Substitutions in a minibinder against UPF0102 protein ENW30_01265

The site on UPF0102 protein ENW30_01265, from Bacteria candidate phyla, poses a problem of mixed chemistry. Isoleucine and leucine side chains lie among lysines and glutamines on a helix and nearby loops, so a binder must cover nonpolar surface while accommodating charged and polar groups. All structures and effects on binding described here came from computation, not experiment.

Target sequence: MGCERKNTGEAGEKLAADYLKKHSFKIIAQNYKTKIGEIDILAQQKNDIVVIEVKTKSTNQFGEGFEMVNFFKRQKLLQLAKLIQIKYPDKTIRIDVVSVNTSQNPPEIKHFENAVED

Starting design, a 69-residue minibinder: VPPENMTAEQVYELYKRFLAGELDDGFELLRRAIRRISEEDRERLRRSKPDDALAPEFIELAEEAARRQ

Structure prediction before any mutation:
């Protein structure tokens, strides 16, 4: 029973990963854990290393995909991107959000490039 | 202190401050210095901190940064 929320999030992350692969991203890692936090998907698009936050919605309750990241999550993602910059010193690091709405069939996926900037 | 003159221990201290959110203008120094730590100095640091669970993670990051130059 407690795994149902986790499984829903995992399903959304799988849909996001599949979407990214179809759009010429190379998946470097999923659920990449660090001391600062976890990156949902770490991927590469050309010379960009992309930190991807996945937001899964099971309803069309309030505004689609727009209320994505509060102030504290933004600060965490920026710190994670700096950590990734250390690992990939010659790459451009950016932060994207992928919104997955599973209340529709097929699920609706929206990709917001550079959704978090310093 | 110029990045080429920092010891591995000094760079590790900057990394710890970065993780704690306490590193103001020092991120660029950390980024430049971490990739300059020699393999010998990384190994010395690993041996000097056997009970520090964070040190292996720092050393892996330093190895990646050095390899990707």
């Amino acid at each position: 029973m407690g795994c149902e929320r986790k499984n829903t999030g995992e399903a959304g992350e799988k849909l996001a990963a599949d979407y990214l692969k179809k759009h010429s991203f190379k998946i470097i890692a999923q659920n990449y854990k660090t001391k600062i936090g976890e990156i949902d998907i770490l991927a590469q698009q050309k010379n960009d290393i992309v930190v991807i936050e996945v937001k899964t919605k099971s309803t069309n309750q309030f505004g689609e995909g727009f209320e994505m990241v509060n102030f504290f999550k933004r600060q965490k993602l920026l710190q994670l991107a700096k950590l990734i910059q250390i690992k990939y010193p010659d790459k451009t690091i950016r932060i994207d959000v992928v919104s997955v709405n599973t209340s529709q069939n097929p699920p609706e996926i929206k990709h917001f490039e550079n959704a978090v900037e310093d | 202190v110029p990045p080429e003159n920092m010891t591995a221990e000094q760079v590790y201290e900057l990394y710890k401050r970065f993780l704690a959110g306490e590193l103001d203008d020092g991120f660029e120094l950390l980024r430049r210095a971490i990739r300059r730590i020699s393999e010998e100095d990384r190994e010395r640091l690993r041996r000097s901190k056997p009970d520090d669970a964070l040190a292996p993670e720092f050393i892996e990051l330093a190895e990646e940064a050095a390899r990707r130059q």

In the starting model, binder helices 1 and 2 covered the target's Ile36, Leu83 and Ile86, while helix 4 ran past its Lys35 and Lys87. Each round was compared with the parent sequence, the best design up to that point.

Round 1. L19F+E64Y altered binder Leu19, which lay against target Ile36, and Glu64, which formed a salt bridge with target Lys87. The variant ranked lower. Phe19 added contact with target Lys35, but Tyr64 met Lys87 without a compensating charge, and the lost ion pair may have outweighed the extra packing.

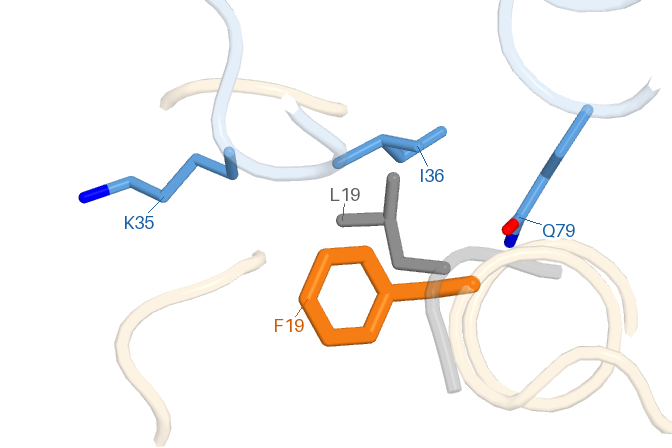
L19F near target Lys35, Ile36 and Gln79, with the old side chain gray, the new one orange and target residues blue. Each close-up shows one of several predicted models, with close polar atoms joined by dashes; the text counts only contacts that most of the models share.

Round 2. I37M+L45V+R68N changed two binder residues with no persistent target contact, along with Arg68, which rested on target Tyr88 and Pro89. This design ranked higher and became the parent sequence. Asn68 stayed against Tyr88 and hydrogen-bonded to the backbone of target Lys87, although binder Leu19 lost its backbone hydrogen bond to target Gln79 and Leu30 left target Ile86. A neutral amide plausibly suited this lysine-rich edge better than arginine, but its effect was not isolated.

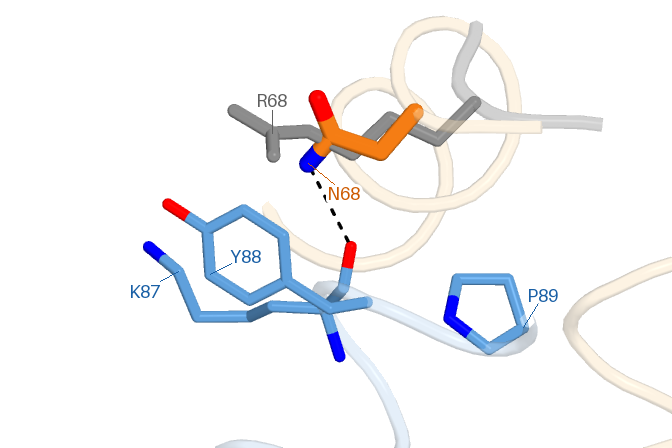
R68N beside target Lys87, Tyr88 and Pro89.

Round 3. E64W+N68Y replaced the binder's salt bridge to target Lys87 and its hydrogen bond to that residue's backbone with aromatic side chains. A far lower ranking followed. Both rings touched target Tyr88 and Trp64 took over the backbone bond, but the ion pair vanished and binder Phe18 lost target Ile36. Added bulk appeared to be a poor trade for the charge.

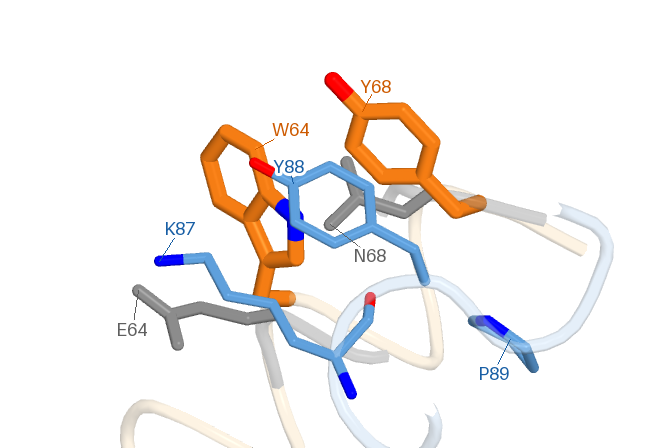
N68Y+E64W with target Lys87, Tyr88 and Pro89.

Round 4. L54D+N68E put acids in place of binder Leu54, which contacted target Lys35, and Asn68, the partner of the target's Lys87 backbone. The pair ranked far lower. Asp54 and Glu68 formed salt bridges with target Lys35 and Lys91, respectively, but the backbone bond was lost, and binder Leu61 left target Ile86. Exposed ion pairs, which compete with water, probably could not repay those losses.

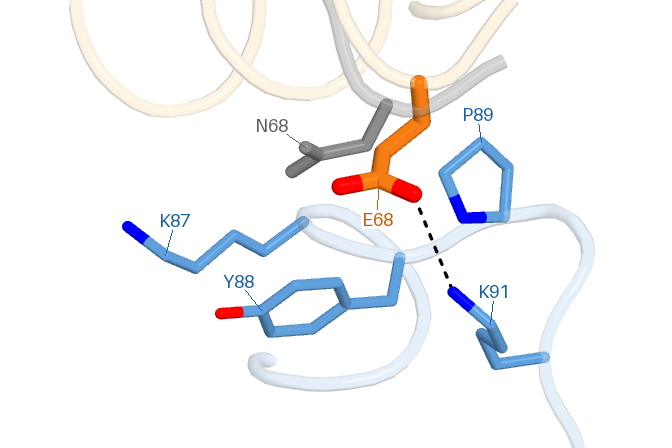
N68E with target Lys87, Tyr88, Pro89 and Lys91.

Round 5. I34V+M37I+E64D shortened binder Ile34, on target Ile86, and Glu64, paired with target Lys87, and restored isoleucine at noncontacting position 37. The result ranked lower. Val34 and Asp64 kept the same partners and binder Leu30 regained Ile86, so the contacts offered no clear explanation.

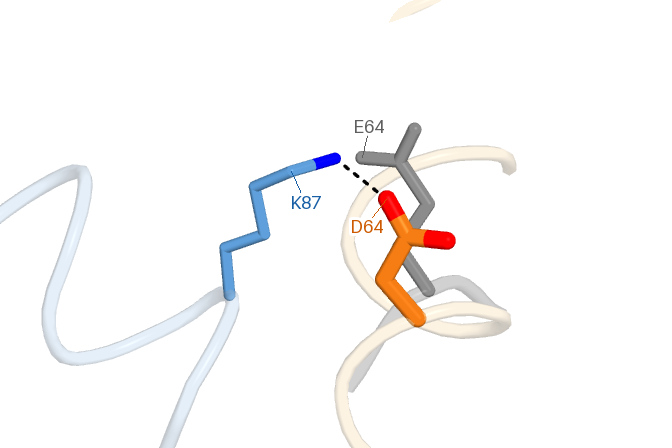
E64D next to target Lys87.

Round 6. R35T+L54M replaced binder Arg35, which lay on target Pro89 and paired with Asp90, and Leu54, beside target Lys35. The ranking was essentially unchanged, and the parent sequence was retained. Thr35 only grazed Pro89 and Met54 made no lasting contact, suggesting that these peripheral interactions contributed little.

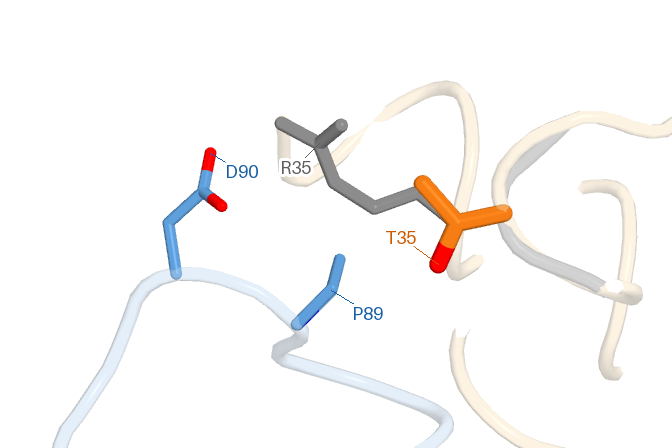
R35T near target Pro89 and Asp90.

Round 7. F27M+R31M+L61M introduced methionine at binder Phe27 (against target Lys82, Gln85 and Ile86), Arg31 (against Gln85) and Leu61 (against Leu83, Ile86 and Lys87). This combination ranked far lower, and no reliable binding mode was predicted. Flexible chains may have failed to reproduce the shaped surface around the target helix, though no single substitution could be blamed.

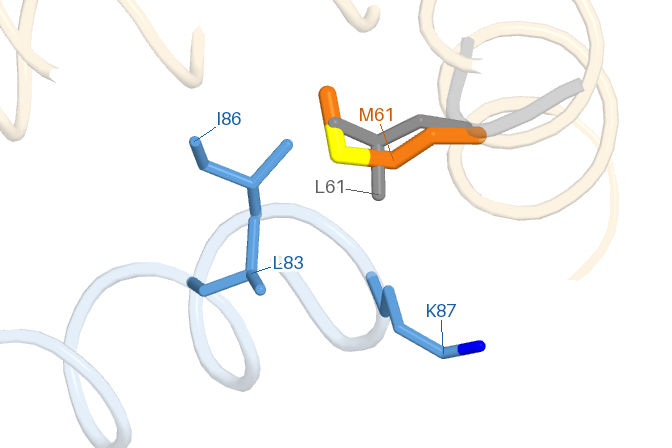
L61M superimposed on the parent's pose, with target Leu83, Ile86 and Lys87.

Round 8. L61I+E64D+A65V changed binder Leu61, on target Leu83, Ile86 and Lys87; Glu64, paired with Lys87; and Ala65, in slight contact with Ile86, Lys87 and Pro89. It ranked far lower. The binder could not be placed with confidence. Two new β-branched residues a turn apart may have strained helix 4 or crowded the target.

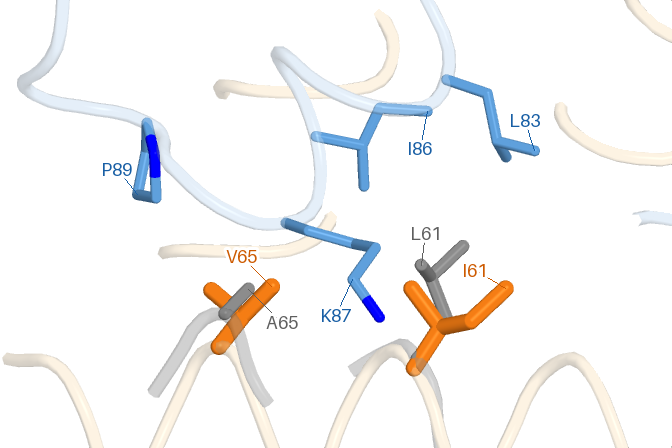
L61I+A65V superimposed on the parent's pose, with target Leu83, Ile86, Lys87 and Pro89.

Round 9. A8P+E64D changed binder Ala8, in helix 1 and clear of the target, and Glu64, the partner of target Lys87. The variant ranked higher and was carried forward. Asp64 kept the salt bridge, Pro8 made no persistent contact, and binder Leu30 returned to target Ile86. The shorter acid may have held the lysine with less freedom, or proline may have stabilized the start of its helix. E64D had also appeared in rounds 5 and 8, so their declines more likely reflected the accompanying substitutions.

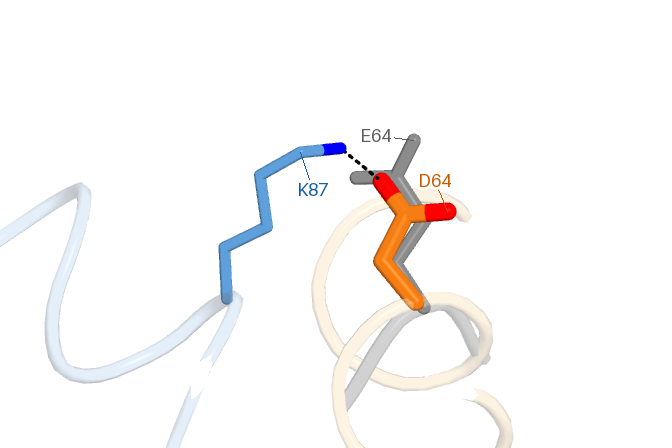
E64D facing target Lys87.

Round 10. D64E+A65V lengthened the binder acid paired with target Lys87 and enlarged Ala65, which sat against target Pro89. The design ranked far lower. Glu64 touched Lys87 without a salt bridge, and Val65 contacted target Ile86 instead of Pro89. Because glutamate had formed that bridge in earlier parents, and A65V also featured in round 8, crowding by valine was the likelier cause.

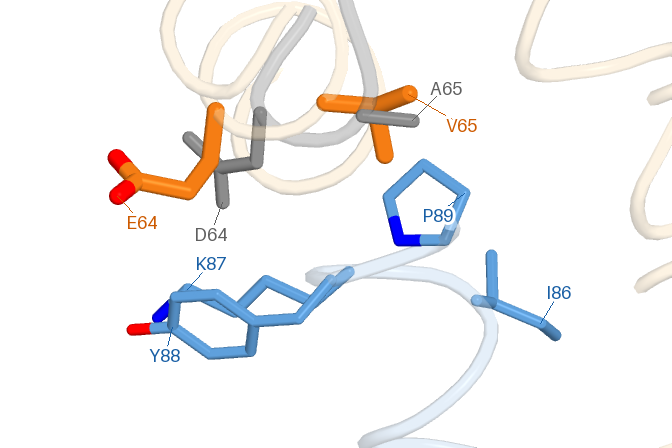
A65V+D64E with target Ile86, Lys87, Tyr88 and Pro89.

Round 11. Y15R+Q69Y replaced binder Tyr15, which brushed target Leu83, and the terminal Gln69, marginally in contact with target Pro89 and Asp90. These substitutions ranked far lower and yielded no dependable model of the complex. Such light contacts did not explain the drop, although Tyr15 may have supported the binder's own fold.

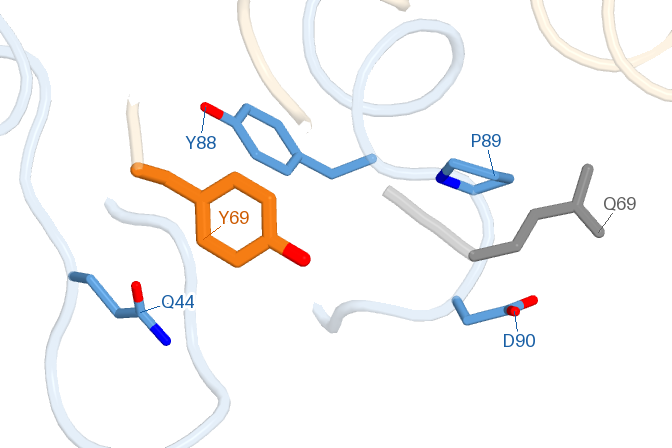
Q69Y superimposed on the parent's pose, with target Gln44, Tyr88, Pro89 and Asp90.

Round 12. F18I+L61V reduced binder Phe18, which lay among target Ile36, Gln79, Lys82 and Leu83 and made a backbone hydrogen bond to Gln79, and Leu61, on target Ile86 and Lys87. The ranking fell far lower, and the predicted placement became uncertain. Isoleucine probably could not fill the space the ring had occupied, though Val61 may have contributed.

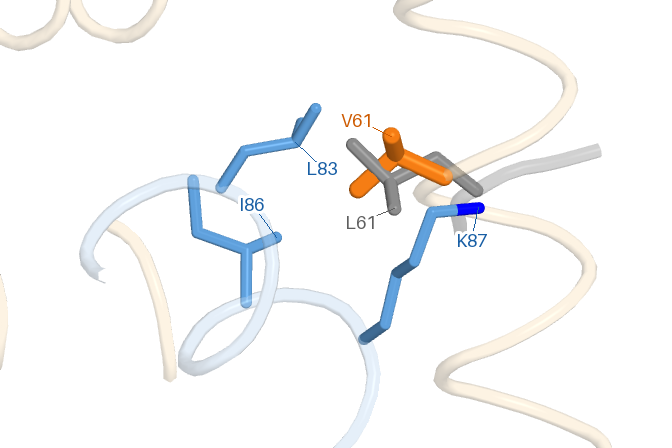
L61V beside target Leu83, Ile86 and Lys87.

Round 13. E13R+L54D reversed the charge of binder Glu13, away from the target, and replaced Leu54, against target Lys35. The variant ranked level with the parent sequence and was not adopted. Arg13 stayed out of contact, while Asp54 again paired with Lys35, apparently to little benefit. This tolerance pointed to N68E as the more probable liability in round 4.

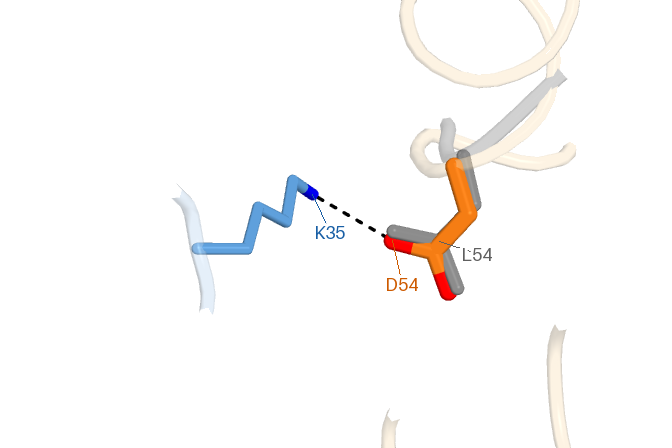
L54D next to target Lys35.

Round 14. F18T+R31M removed the binder's Phe18 ring from target Ile36, Gln79, Lys82 and Leu83, and changed Arg31, which contacted target Gln85 and hydrogen-bonded to the Pro89 backbone. It ranked far lower, with no trustworthy binding orientation. Small, polar threonine presumably left the nonpolar patch uncovered, but R31M, also present in round 7, remained a suspect.

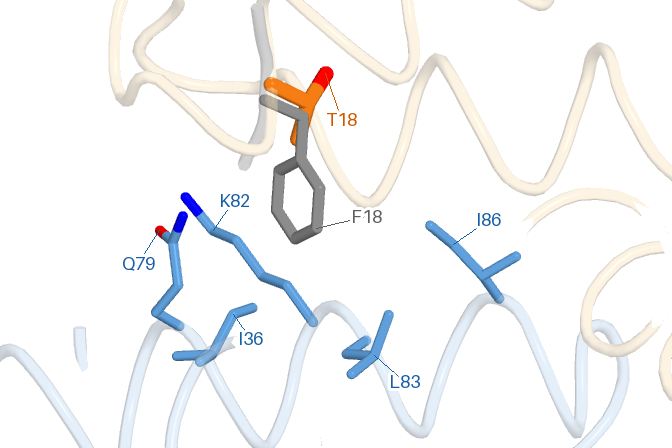
F18T superimposed on the parent's pose, with target Ile36, Gln79, Lys82, Leu83 and Ile86.

Round 15. E57D+L61T shortened binder Glu57, against target Lys35, and Leu61, against target Ile86 and Lys87. The pair ranked higher, giving a new parent sequence. Both residues kept their partners, Thr61 added a hydrogen bond to Lys87, and binder Phe18 now reached Ile86. Threonine offers a methyl group for packing and a hydroxyl that methionine, isoleucine and valine lack. That may explain the gain, although every substitution at position 61 came with others.

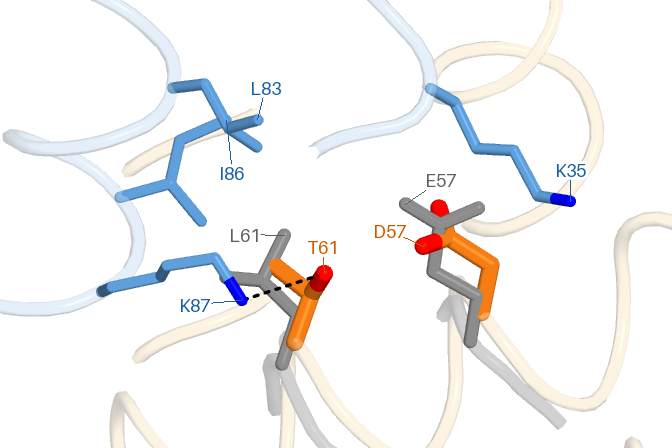
L61T+E57D with target Lys35, Leu83, Ile86 and Lys87.

Round 16. L30I+I34V+D64P altered binder Leu30 and Ile34, both on target Ile86, and Asp64, paired with target Lys87. This variant ranked far lower, and its position on the target was unresolved. Proline removed the charge and probably distorted helix 4, while the other changes may have loosened the packing around Ile86.

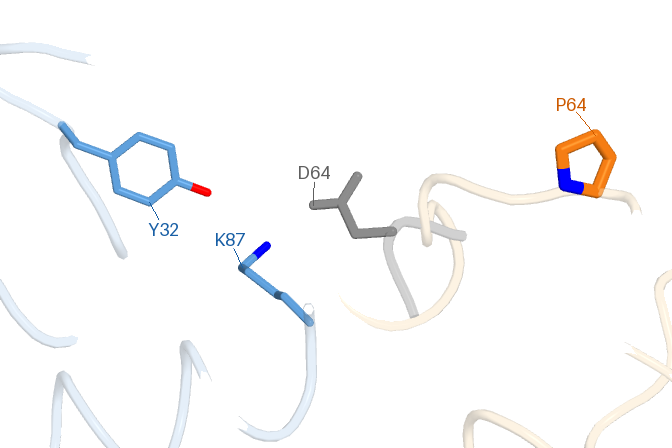
D64P superimposed on the parent's pose, with target Tyr32 and Lys87.

The best design overall came from round 15 and carried A8P+I37M+L45V+E57D+L61T+E64D+R68N. It ranked far higher than the starting design, and its interface was predicted with confidence.

Final sequence: VPPENMTPEQVYELYKRFLAGELDDGFELLRRAIRRMSEEDRERVRRSKPDDALAPDFIETAEDAARNQ

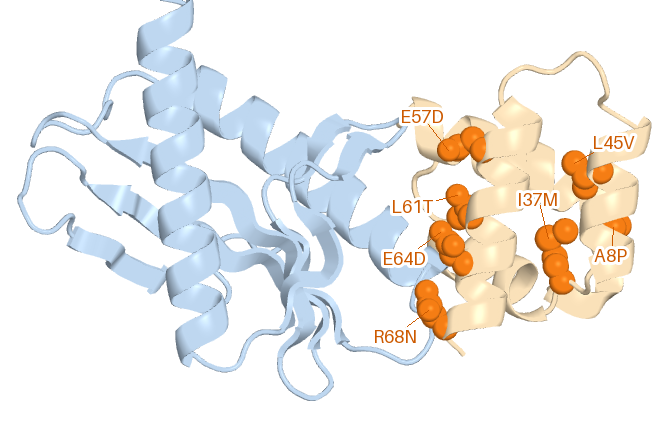
The whole final complex, with the target pale blue, the binder pale orange and side chains that differ from the start as orange spheres.

For this target, the predictions favored a nonpolar center with short polar residues along one edge. The center rested on a large aromatic at binder position 18, spanning target Ile36, Gln79, Lys82, Leu83 and Ile86. Binder Leu19 covered Ile36, while Phe27, Leu30 and Ile34 enclosed Ile86, and Arg31 met target Gln85. On the edge, target Lys87 was best served by a hydroxyl at binder position 61, an acid at 64 and a neutral amide at 68 directed at its backbone. Binder positions 35 and 54 appeared tolerant, and extra exposed salt bridges brought no evident gain.

The predictions disfavored designs that shrank Phe18, placed aromatics or proline at 64, enlarged Ala65, or put tyrosine or glutamate at 68. Variants replacing Tyr15, Phe27 or Arg31 also fared poorly. Because substitutions were always tested in groups, each of these preferences remained an inference.